Mutating a minibinder against archaemetzincin

The target is archaemetzincin, from Archaea.

Target sequence: MIILIEIVTIGKIPRQLLLDLAPKLVKAYAPLVEDYLFGAELEMPPAAHDSRRKQYRSDIILERIQHRITGENRVLAITDVDIYMPTLNFIFGQAQYPGRIAVISLCRLDPAFYGKPPSYEVLLERATKEAIHELGHTFGLAHCPKPSCVMSFSNNILEVDRKSYTFCNACRRKLRR

Starting binder sequence: MPKYRAKKFRSANSDEIIYGLYNANNQLLFQYIIEEDDDDDDDFDEFKEELKEFIEYLSDDIDFDEIIEVFQ

This is the structural model for those sequences.
Amino acid sequence: MIILIEIVTIGKIPRQLLLDLAPKLVKAYAPLVEDYLFGAELEMPPAAHDSRRKQYRSDIILERIQHRITGENRVLAITDVDIYMPTLNFIFGQAQYPGRIAVISLCRLDPAFYGKPPSYEVLLERATKEAIHELGHTFGLAHCPKPSCVMSFSNNILEVDRKSYTFCNACRRKLRR
Amino acid sequence: MPKYRAKKFRSANSDEIIYGLYNANNQLLFQYIIEEDDDDDDDFDEFKEELKEFIEYLSDDIDFDEIIEVFQ
Repeated sequence: MIILIEIVTIGKIPRQLLLDLAPKLVKAYAPLVEDYLFGAELEMPPAAHDSRRKQYRSDIILERIQHRITGENRVLAITDVDIYMPTLNFIFGQAQYPGRIAVISLCRLDPAFYGKPPSYEVLLERATKEAIHELGHTFGLAHCPKPSCVMSFSNNILEVDRKSYTFCNACRRKLRR
Repeated sequence: MPKYRAKKFRSANSDEIIYGLYNANNQLLFQYIIEEDDDDDDDFDEFKEELKEFIEYLSDDIDFDEIIEVFQ
């Protein structure tokens, strides 16, 4: 059984970020995930936009990419706009749990959102942690109570920065099953 | 116009209070949720610690004491 991660984009996503991020995802899930591929550049579904919030519904984005599922492969969407769920005022990402699809947003991972100078390295680090986290949900991992585990829930950007790229031993064992 | 605004809301579920910090563009930068029926001072102390760290991340010249007053 071969599992690939297909990466699709919505909005303007730097090509170098995709090239640096994708191998890190495969490495994080090796040997369960064998490789990645780049899929389409997609348009944002108009129904996702909430003009009063200036935000986009992540569940509607997930619905748009659901038709791209092939077998056991995962589809990860990366967008540059601010996303939310009705029960949360903002999120960094969302995934099926369990399932095959996930979305992350670079918007709140970007230091510029917080008035800081742009930093490619910080953005890449944050995006890598968030992508690994959301893909973990597609493989059936719940939120982890260990704050250093990549599967821990992050309320804000400081919590993202504090946690590791890596799974704790308990979560790693669950992936092997 | 202040660079940052603090607001306290009751959640739609009524059991939760949301503490939010907004930038000048009315974007929510930080939120923290405390359940009302859990009136433990430890929850509010944890919130204050997290908010203080977040404010330090944003800027060295934000007065934490002014912001936390809005939430008390």

The structures and effects described here are a structural model's predictions, plausible but never measured.

Does changing leucine 28 to phenylalanine, glutamate 53 to aspartate and phenylalanine 54 to histidine make a better binder? The binder's loop residue Leu28 rests on the target's Asn89 and Phe90, its backbone hydrogen-bonded to Arg108. In the binder's first helix, Glu53 forms a salt bridge with target Arg162, Phe54 touches target Tyr114, and both lean on target Leu158.

No, it is predicted to be far worse, and the starting design remains the parent sequence. The mutant cannot be placed reliably on the target. A shorter acid and a more polar ring may undermine the helix's contacts, but no single mutation can be blamed.

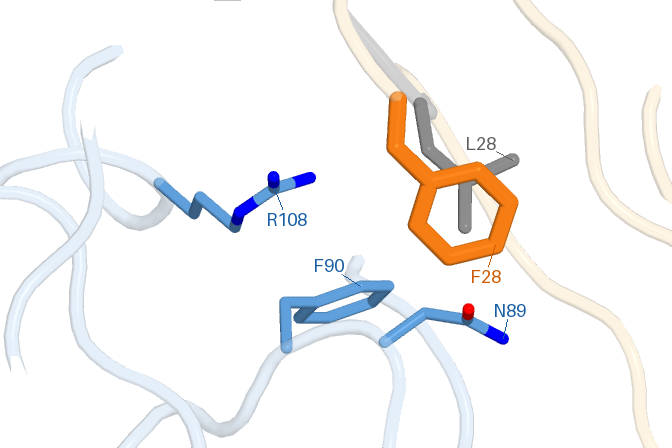
Leucine 28 to phenylalanine, with the old side chain gray, the new one orange, and target Asn89, Phe90 and Arg108 blue. In every panel, a dashed line is a polar contact in that particular model; the text follows the consensus of the predictions, so the two can differ.

How does predicted affinity respond to changing glutamate 16 to glutamine, isoleucine 33 to valine and tyrosine 57 to tryptophan? The first two are strand residues without lasting target contacts. Tyr57, in the first helix, lies against target Tyr114, Lys116 and Leu158 and hydrogen-bonds to Arg126.

Predicted affinity rises, and this mutant becomes the parent sequence. Trp57 keeps Tyr114 and Lys116 but gives up Leu158 and Arg126, while Gln16 grazes target Thr87. The backbones of binder Val33 and Gln31 now hydrogen-bond to target Asn155 and Asn156, respectively. A better-seated third strand may explain the gain, though the mutations' shares cannot be separated.

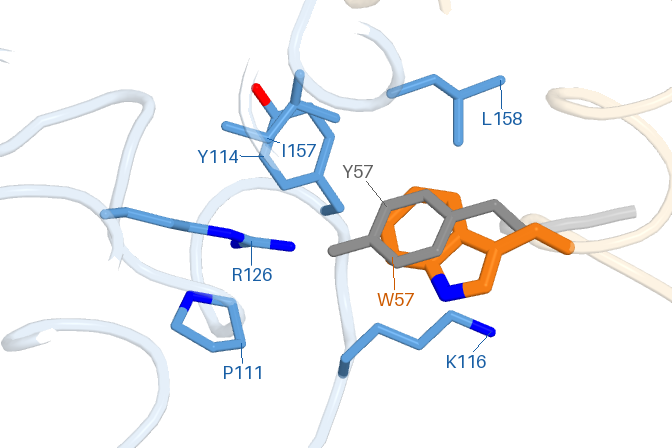
Tyrosine 57 to tryptophan, near target Tyr114, Lys116, Arg126 and Leu158.

Does changing phenylalanine 9 to threonine weaken binding? Phe9, in the binder's first strand, sits against target Asn89.

No, binding is predicted to strengthen, and the mutation is kept. Thr9 only brushes Asn89, but binder Gln31 gains hydrogen bonds to the target backbone at Asn89 and Asn155. Removing the bulky ring probably lets that glutamine settle closer.

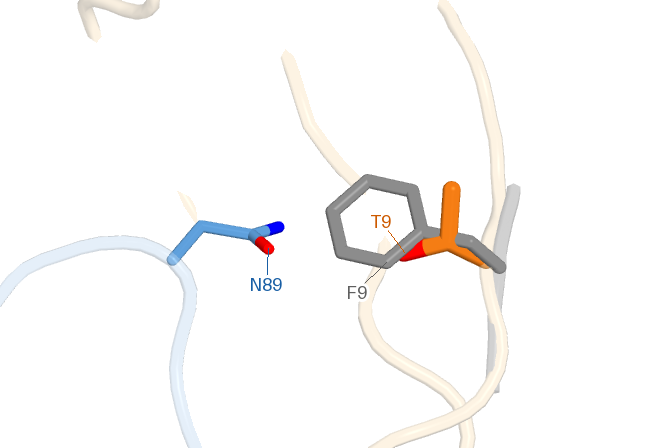
Phenylalanine 9 to threonine, beside target Asn89.

Is the binder improved by changing threonine 9 to alanine, isoleucine 18 to methionine and phenylalanine 30 to leucine? Among these strand residues, Thr9 skims target Asn89, Ile18 rests on target Leu88, and Phe30 on target Asn156.

No, the prediction is much worse, and the parent sequence stands. Leu30 still meets Asn156, but Ala9 loses contact and Met18 trades Leu88 for a faint touch on Asn89. Binder Gln31 loses its bonds to the backbone of target Asn89 and Phe90, suggesting that the sheet fits this loop less well.

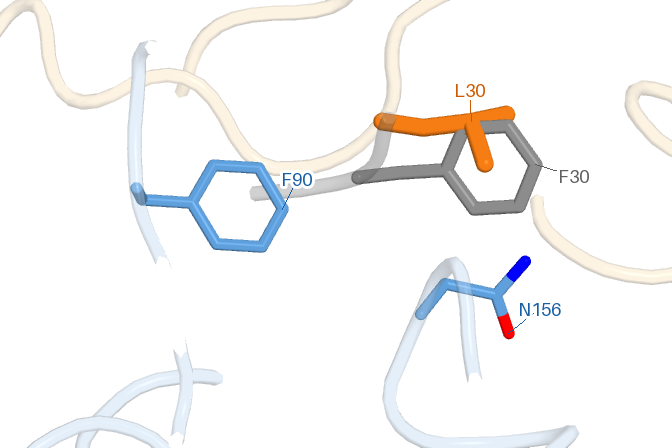
Phenylalanine 30 to leucine, with target Phe90 and Asn156.

What happens to predicted affinity on changing tyrosine 32 to tryptophan? Tyr32, in the binder's third strand, leans on target Asn155.

Predicted affinity falls sharply, and the mutation is dropped. Trp32 finds no stable contact, binder Gln31 loses its bonds to target Asn155 and Asn156, and binder Ile18 leaves target Leu88. The larger ring probably fits poorly and displaces the strand.

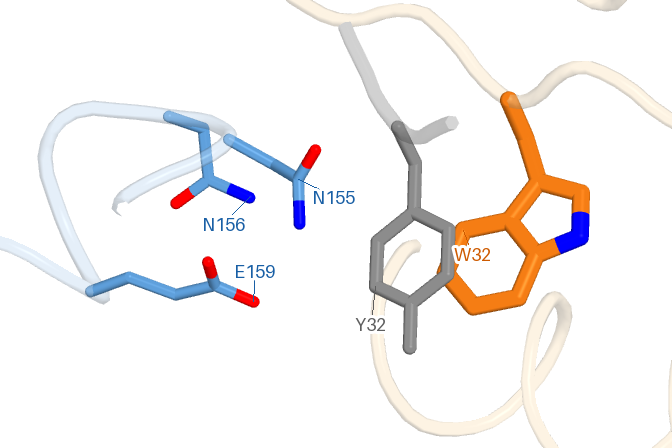
Tyrosine 32 to tryptophan, near target Asn155, Asn156 and Glu159.

Is binding weakened by changing leucine 28 to alanine, glutamate 53 to leucine and isoleucine 68 to valine? Leu28 contacts target Asn89, Phe90 and Arg108, and Glu53 target Leu158 and Arg162. Ile68, in the second helix, has no regular target partner.

Yes, predicted binding is weaker, and the parent sequence stays. Ala28 preserves leucine's contacts and Val68 gains none, but Leu53 scarcely reaches Leu158 or Arg162. The lost salt bridge is the likeliest cause, though it is not tested alone here.

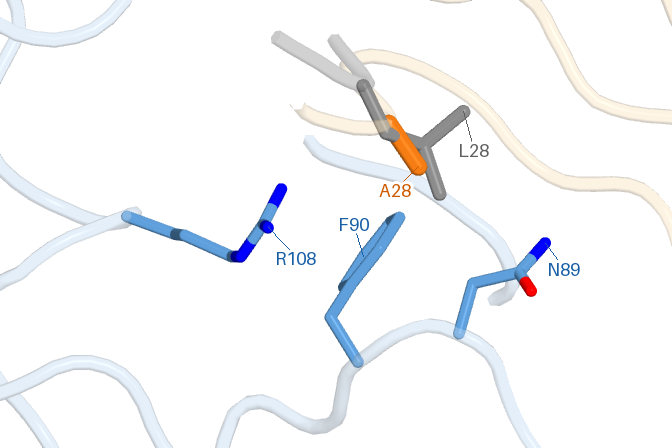
Leucine 28 to alanine, with target Asn89, Phe90 and Arg108.

Does changing isoleucine 18 to phenylalanine make a better binder? Ile18 reaches from the second strand to target Leu88.

No, a far worse one in the model, so isoleucine stays. Phe18 has no lasting contact, and binder Gln31 loses hydrogen bonds to target Phe90, Asn155 and Asn156. Both side chains are hydrophobic, so shape is the likely issue: a compact branched chain seems to suit Leu88 better than a ring or the earlier methionine.

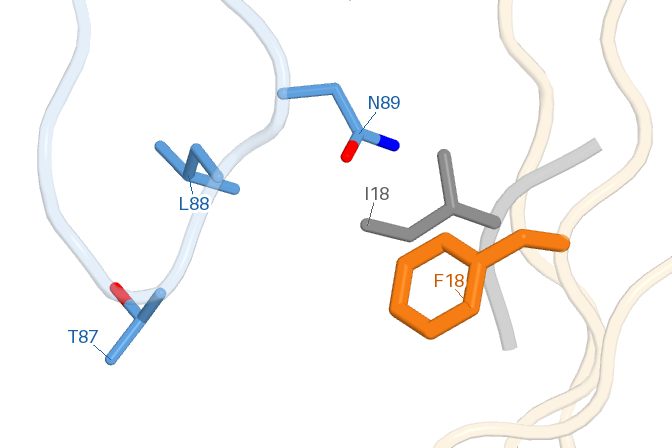
Isoleucine 18 to phenylalanine, near target Thr87, Leu88 and Asn89.

How does predicted affinity shift on changing leucine 29 to histidine, glutamine 31 to serine and tryptophan 57 to phenylalanine? In the third strand, Leu29 lies on target Phe113, and Gln31 hydrogen-bonds to the target backbone at Asn89, Phe90 and Asn155. Trp57 covers target Tyr114 and Lys116.

Predicted affinity drops steeply, and the mutant is discarded. No trustworthy arrangement of the complex emerges. Serine is probably too short to span both target loops, though the other mutations may contribute.

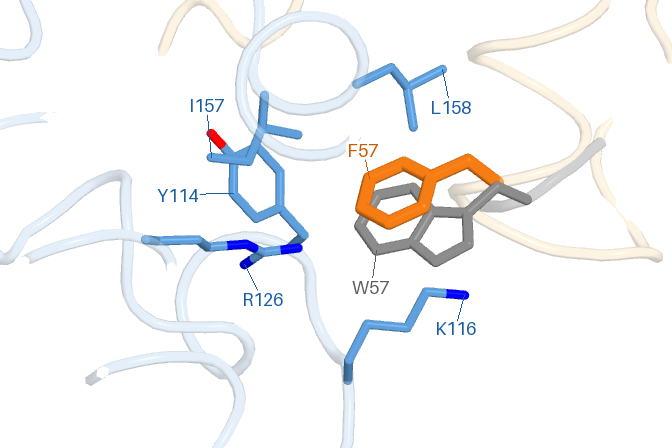
Tryptophan 57 to phenylalanine, near target Tyr114, Lys116 and Ile157.

Does changing glutamine 31 to phenylalanine, glutamate 53 to tyrosine and phenylalanine 54 to leucine give a weaker binder? Gln31 links the two target loops, Glu53 pairs with target Arg162, and Phe54 meets target Tyr114.

Yes, it is expected to be far weaker, and nothing is kept. Again the binder's placement is too uncertain to read contacts from. Phenylalanine cannot make glutamine's side-chain hydrogen bonds, nor tyrosine a salt bridge, and either loss could matter.

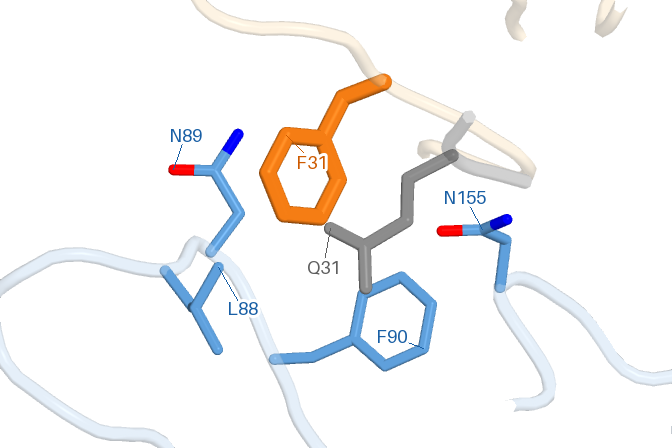
Glutamine 31 to phenylalanine, with target Leu88, Asn89, Phe90 and Asn155.

Does the binder benefit from changing proline 2 to lysine, leucine 28 to alanine and aspartate 40 to asparagine? All three sit in loops, and only Leu28 consistently meets the target, at Asn89, Phe90 and Arg108.

Yes, it is predicted to bind better, and this becomes the parent sequence. Ala28 holds the same contacts, Lys2 and Asn40 add none, and binder Tyr22 gains a hydrogen bond to target Asn89. That bond also appears in the earlier Ala28 mutant, so alanine may make room for it, a benefit perhaps masked there by losing Glu53. The two charge changes could also contribute.

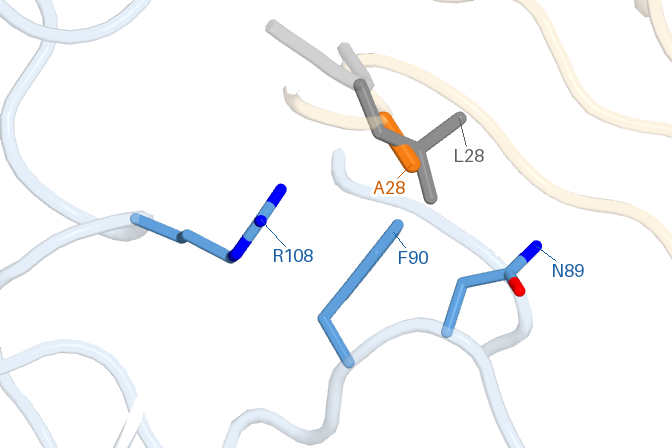
Leucine 28 to alanine, beside target Asn89, Phe90 and Arg108.

What does changing serine 14 to alanine, phenylalanine 47 to valine and glutamate 53 to lysine do to predicted affinity? Ser14, in a loop, and Phe47, in the first helix, lack stable target contacts. Glu53 engages target Leu158 and Arg162.

Predicted affinity falls, so the parent sequence is retained. Ala14 and Val47 remain uninvolved, while Lys53 puts a positive charge beside Arg162 and binder Glu50 loses its hydrogen bond to target Asn156. Repulsion is a plausible cause.

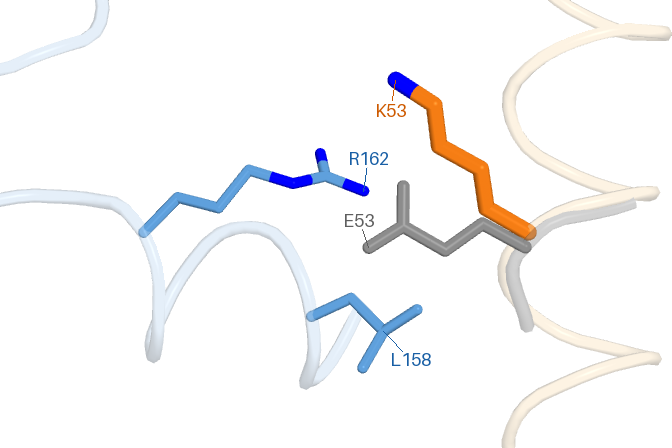
Glutamate 53 to lysine, with target Leu158 and Arg162.

Does changing glutamate 53 to lysine on its own weaken binding? The glutamate rests on target Leu158 and offsets the charge of target Arg162.

Yes, modelled binding is weaker, and glutamate stays. Lys53 again faces Arg162, and binder Gln31 and Glu50 both lose hydrogen bonds. This mutation alone is enough to lower the prediction, probably by replacing attraction with repulsion.

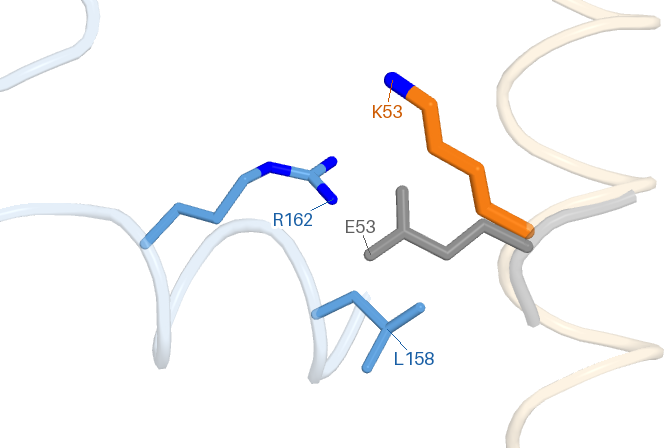
Glutamate 53 to lysine, beside target Leu158 and Arg162.

Does changing serine 11 to valine, tyrosine 32 to methionine and glutamate 53 to lysine improve the binder? The loop residue Ser11 hydrogen-bonds to the backbone of target Thr87, Tyr32 touches target Asn155, and Glu53 pairs with target Arg162.

No, the computed result is far worse, and the mutant is set aside. Val11 touches Thr87 without the hydrogen bond, Met32 still meets Asn155, and Lys53 sits near Arg162. The drop exceeds that for lysine alone, suggesting an added cost at position 11, 32 or both.

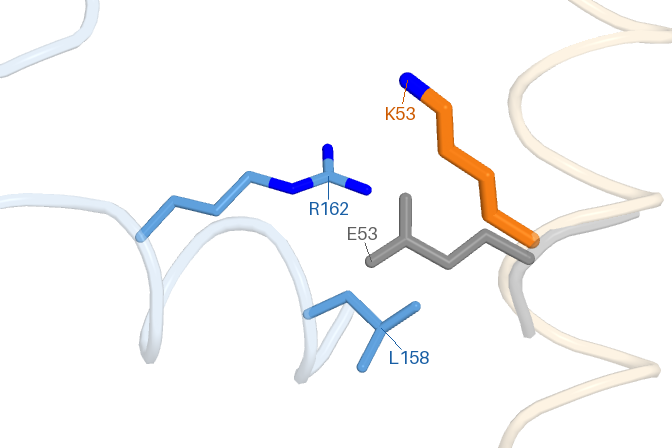
Glutamate 53 to lysine, near target Leu158 and Arg162.

How is predicted affinity affected by changing serine 11 to glutamine, alanine 28 to glutamine and tryptophan 57 to aspartate? Ser11 bonds to target Thr87, Ala28 sits on target Asn89 and Phe90, and Trp57 now spans target Tyr114, Lys116 and Ile157.

Predicted affinity falls a long way, and the parent sequence stands. Gln11 bonds to the target backbone at Pro86 and Thr87, Gln28 bonds to Asn89, and Asp57 forms a salt bridge with Lys116. Yet tryptophan's packing disappears, and binder Phe54 leaves target Leu158. The new polar contacts probably cannot make up for that lost nonpolar surface.

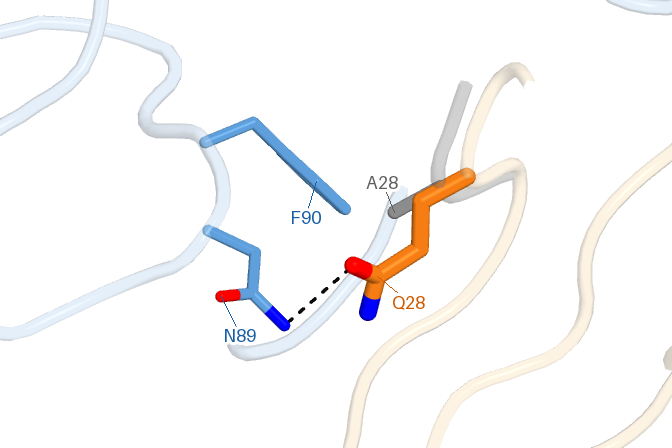
Alanine 28 to glutamine, with target Asn89 and Phe90.

Is the binder weaker after changing serine 11 to valine, tyrosine 22 to glutamate and tyrosine 32 to glutamine? Ser11 bonds to target Thr87, Tyr22 bonds from the second strand to target Asn89, and Tyr32 lies against target Asn155.

Yes, it is predicted to be weaker, and these mutations are dropped. Gln32 keeps Asn155, but Val11 only skims Thr87 and Glu22 loses contact. The two missing hydrogen bonds may account for the decline.

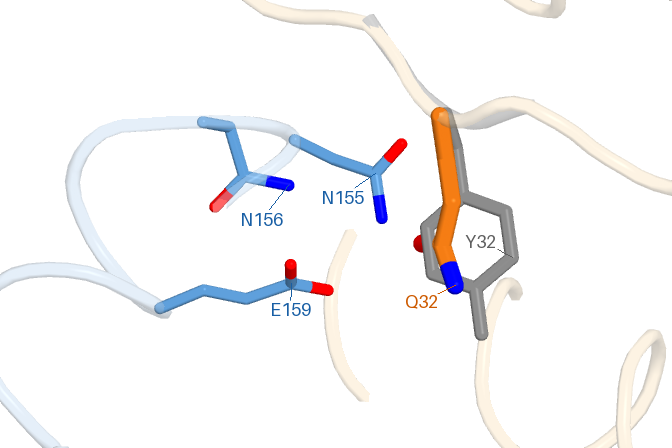
Tyrosine 32 to glutamine, near target Asn155, Asn156 and Glu159.

Which design is best overall? It is the last parent sequence, carrying Lys2, Thr9, Gln16, Ala28, Val33, Asn40 and Trp57. It is predicted to bind far better than the start, with a confidently modelled interface.

Final binder sequence: MKKYRAKKTRSANSDQIIYGLYNANNQALFQYVIEEDDDNDDDFDEFKEELKEFIEWLSDDIDFDEIIEVFQ

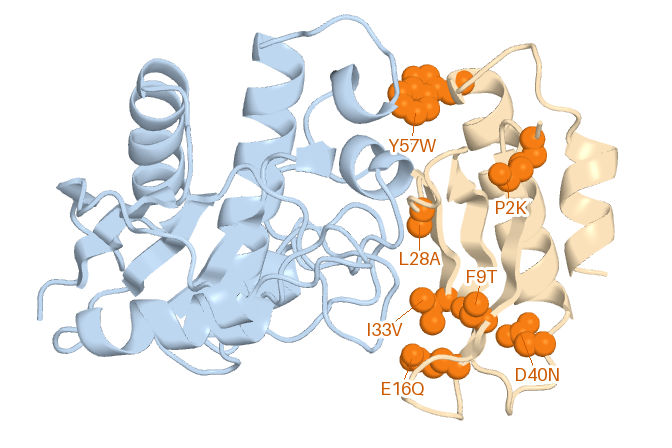
The whole final complex, with the target pale blue, the binder pale orange and the side chains that differ from the start as orange spheres.

What does this target want from a binder? The predictions favor a strand seated against two target loops, with binder Gln31 bonding to the backbone of target Asn89, Phe90 and Asn155. Around it, they favor branched Ile18 on target Leu88, nonpolar Leu29 on target Phe113, and the rings of Phe30 and Tyr32 on target Asn156 and Asn155. Hydroxyls at binder positions 11 and 22 supply further hydrogen bonds, and small side chains appear to suit positions 9 and 28. Along the helix, the predictions favor glutamates at 50 and 53 facing target Arg162, and aromatic rings at 54 and 57 over target Tyr114.

They disfavor phenylalanine at binder position 9 or 18, tryptophan at 32 and a positive charge at 53. Less certainly, since those mutations come in groups, they also warn against replacing Gln31 or trading the broad ring of Trp57 for a salt bridge.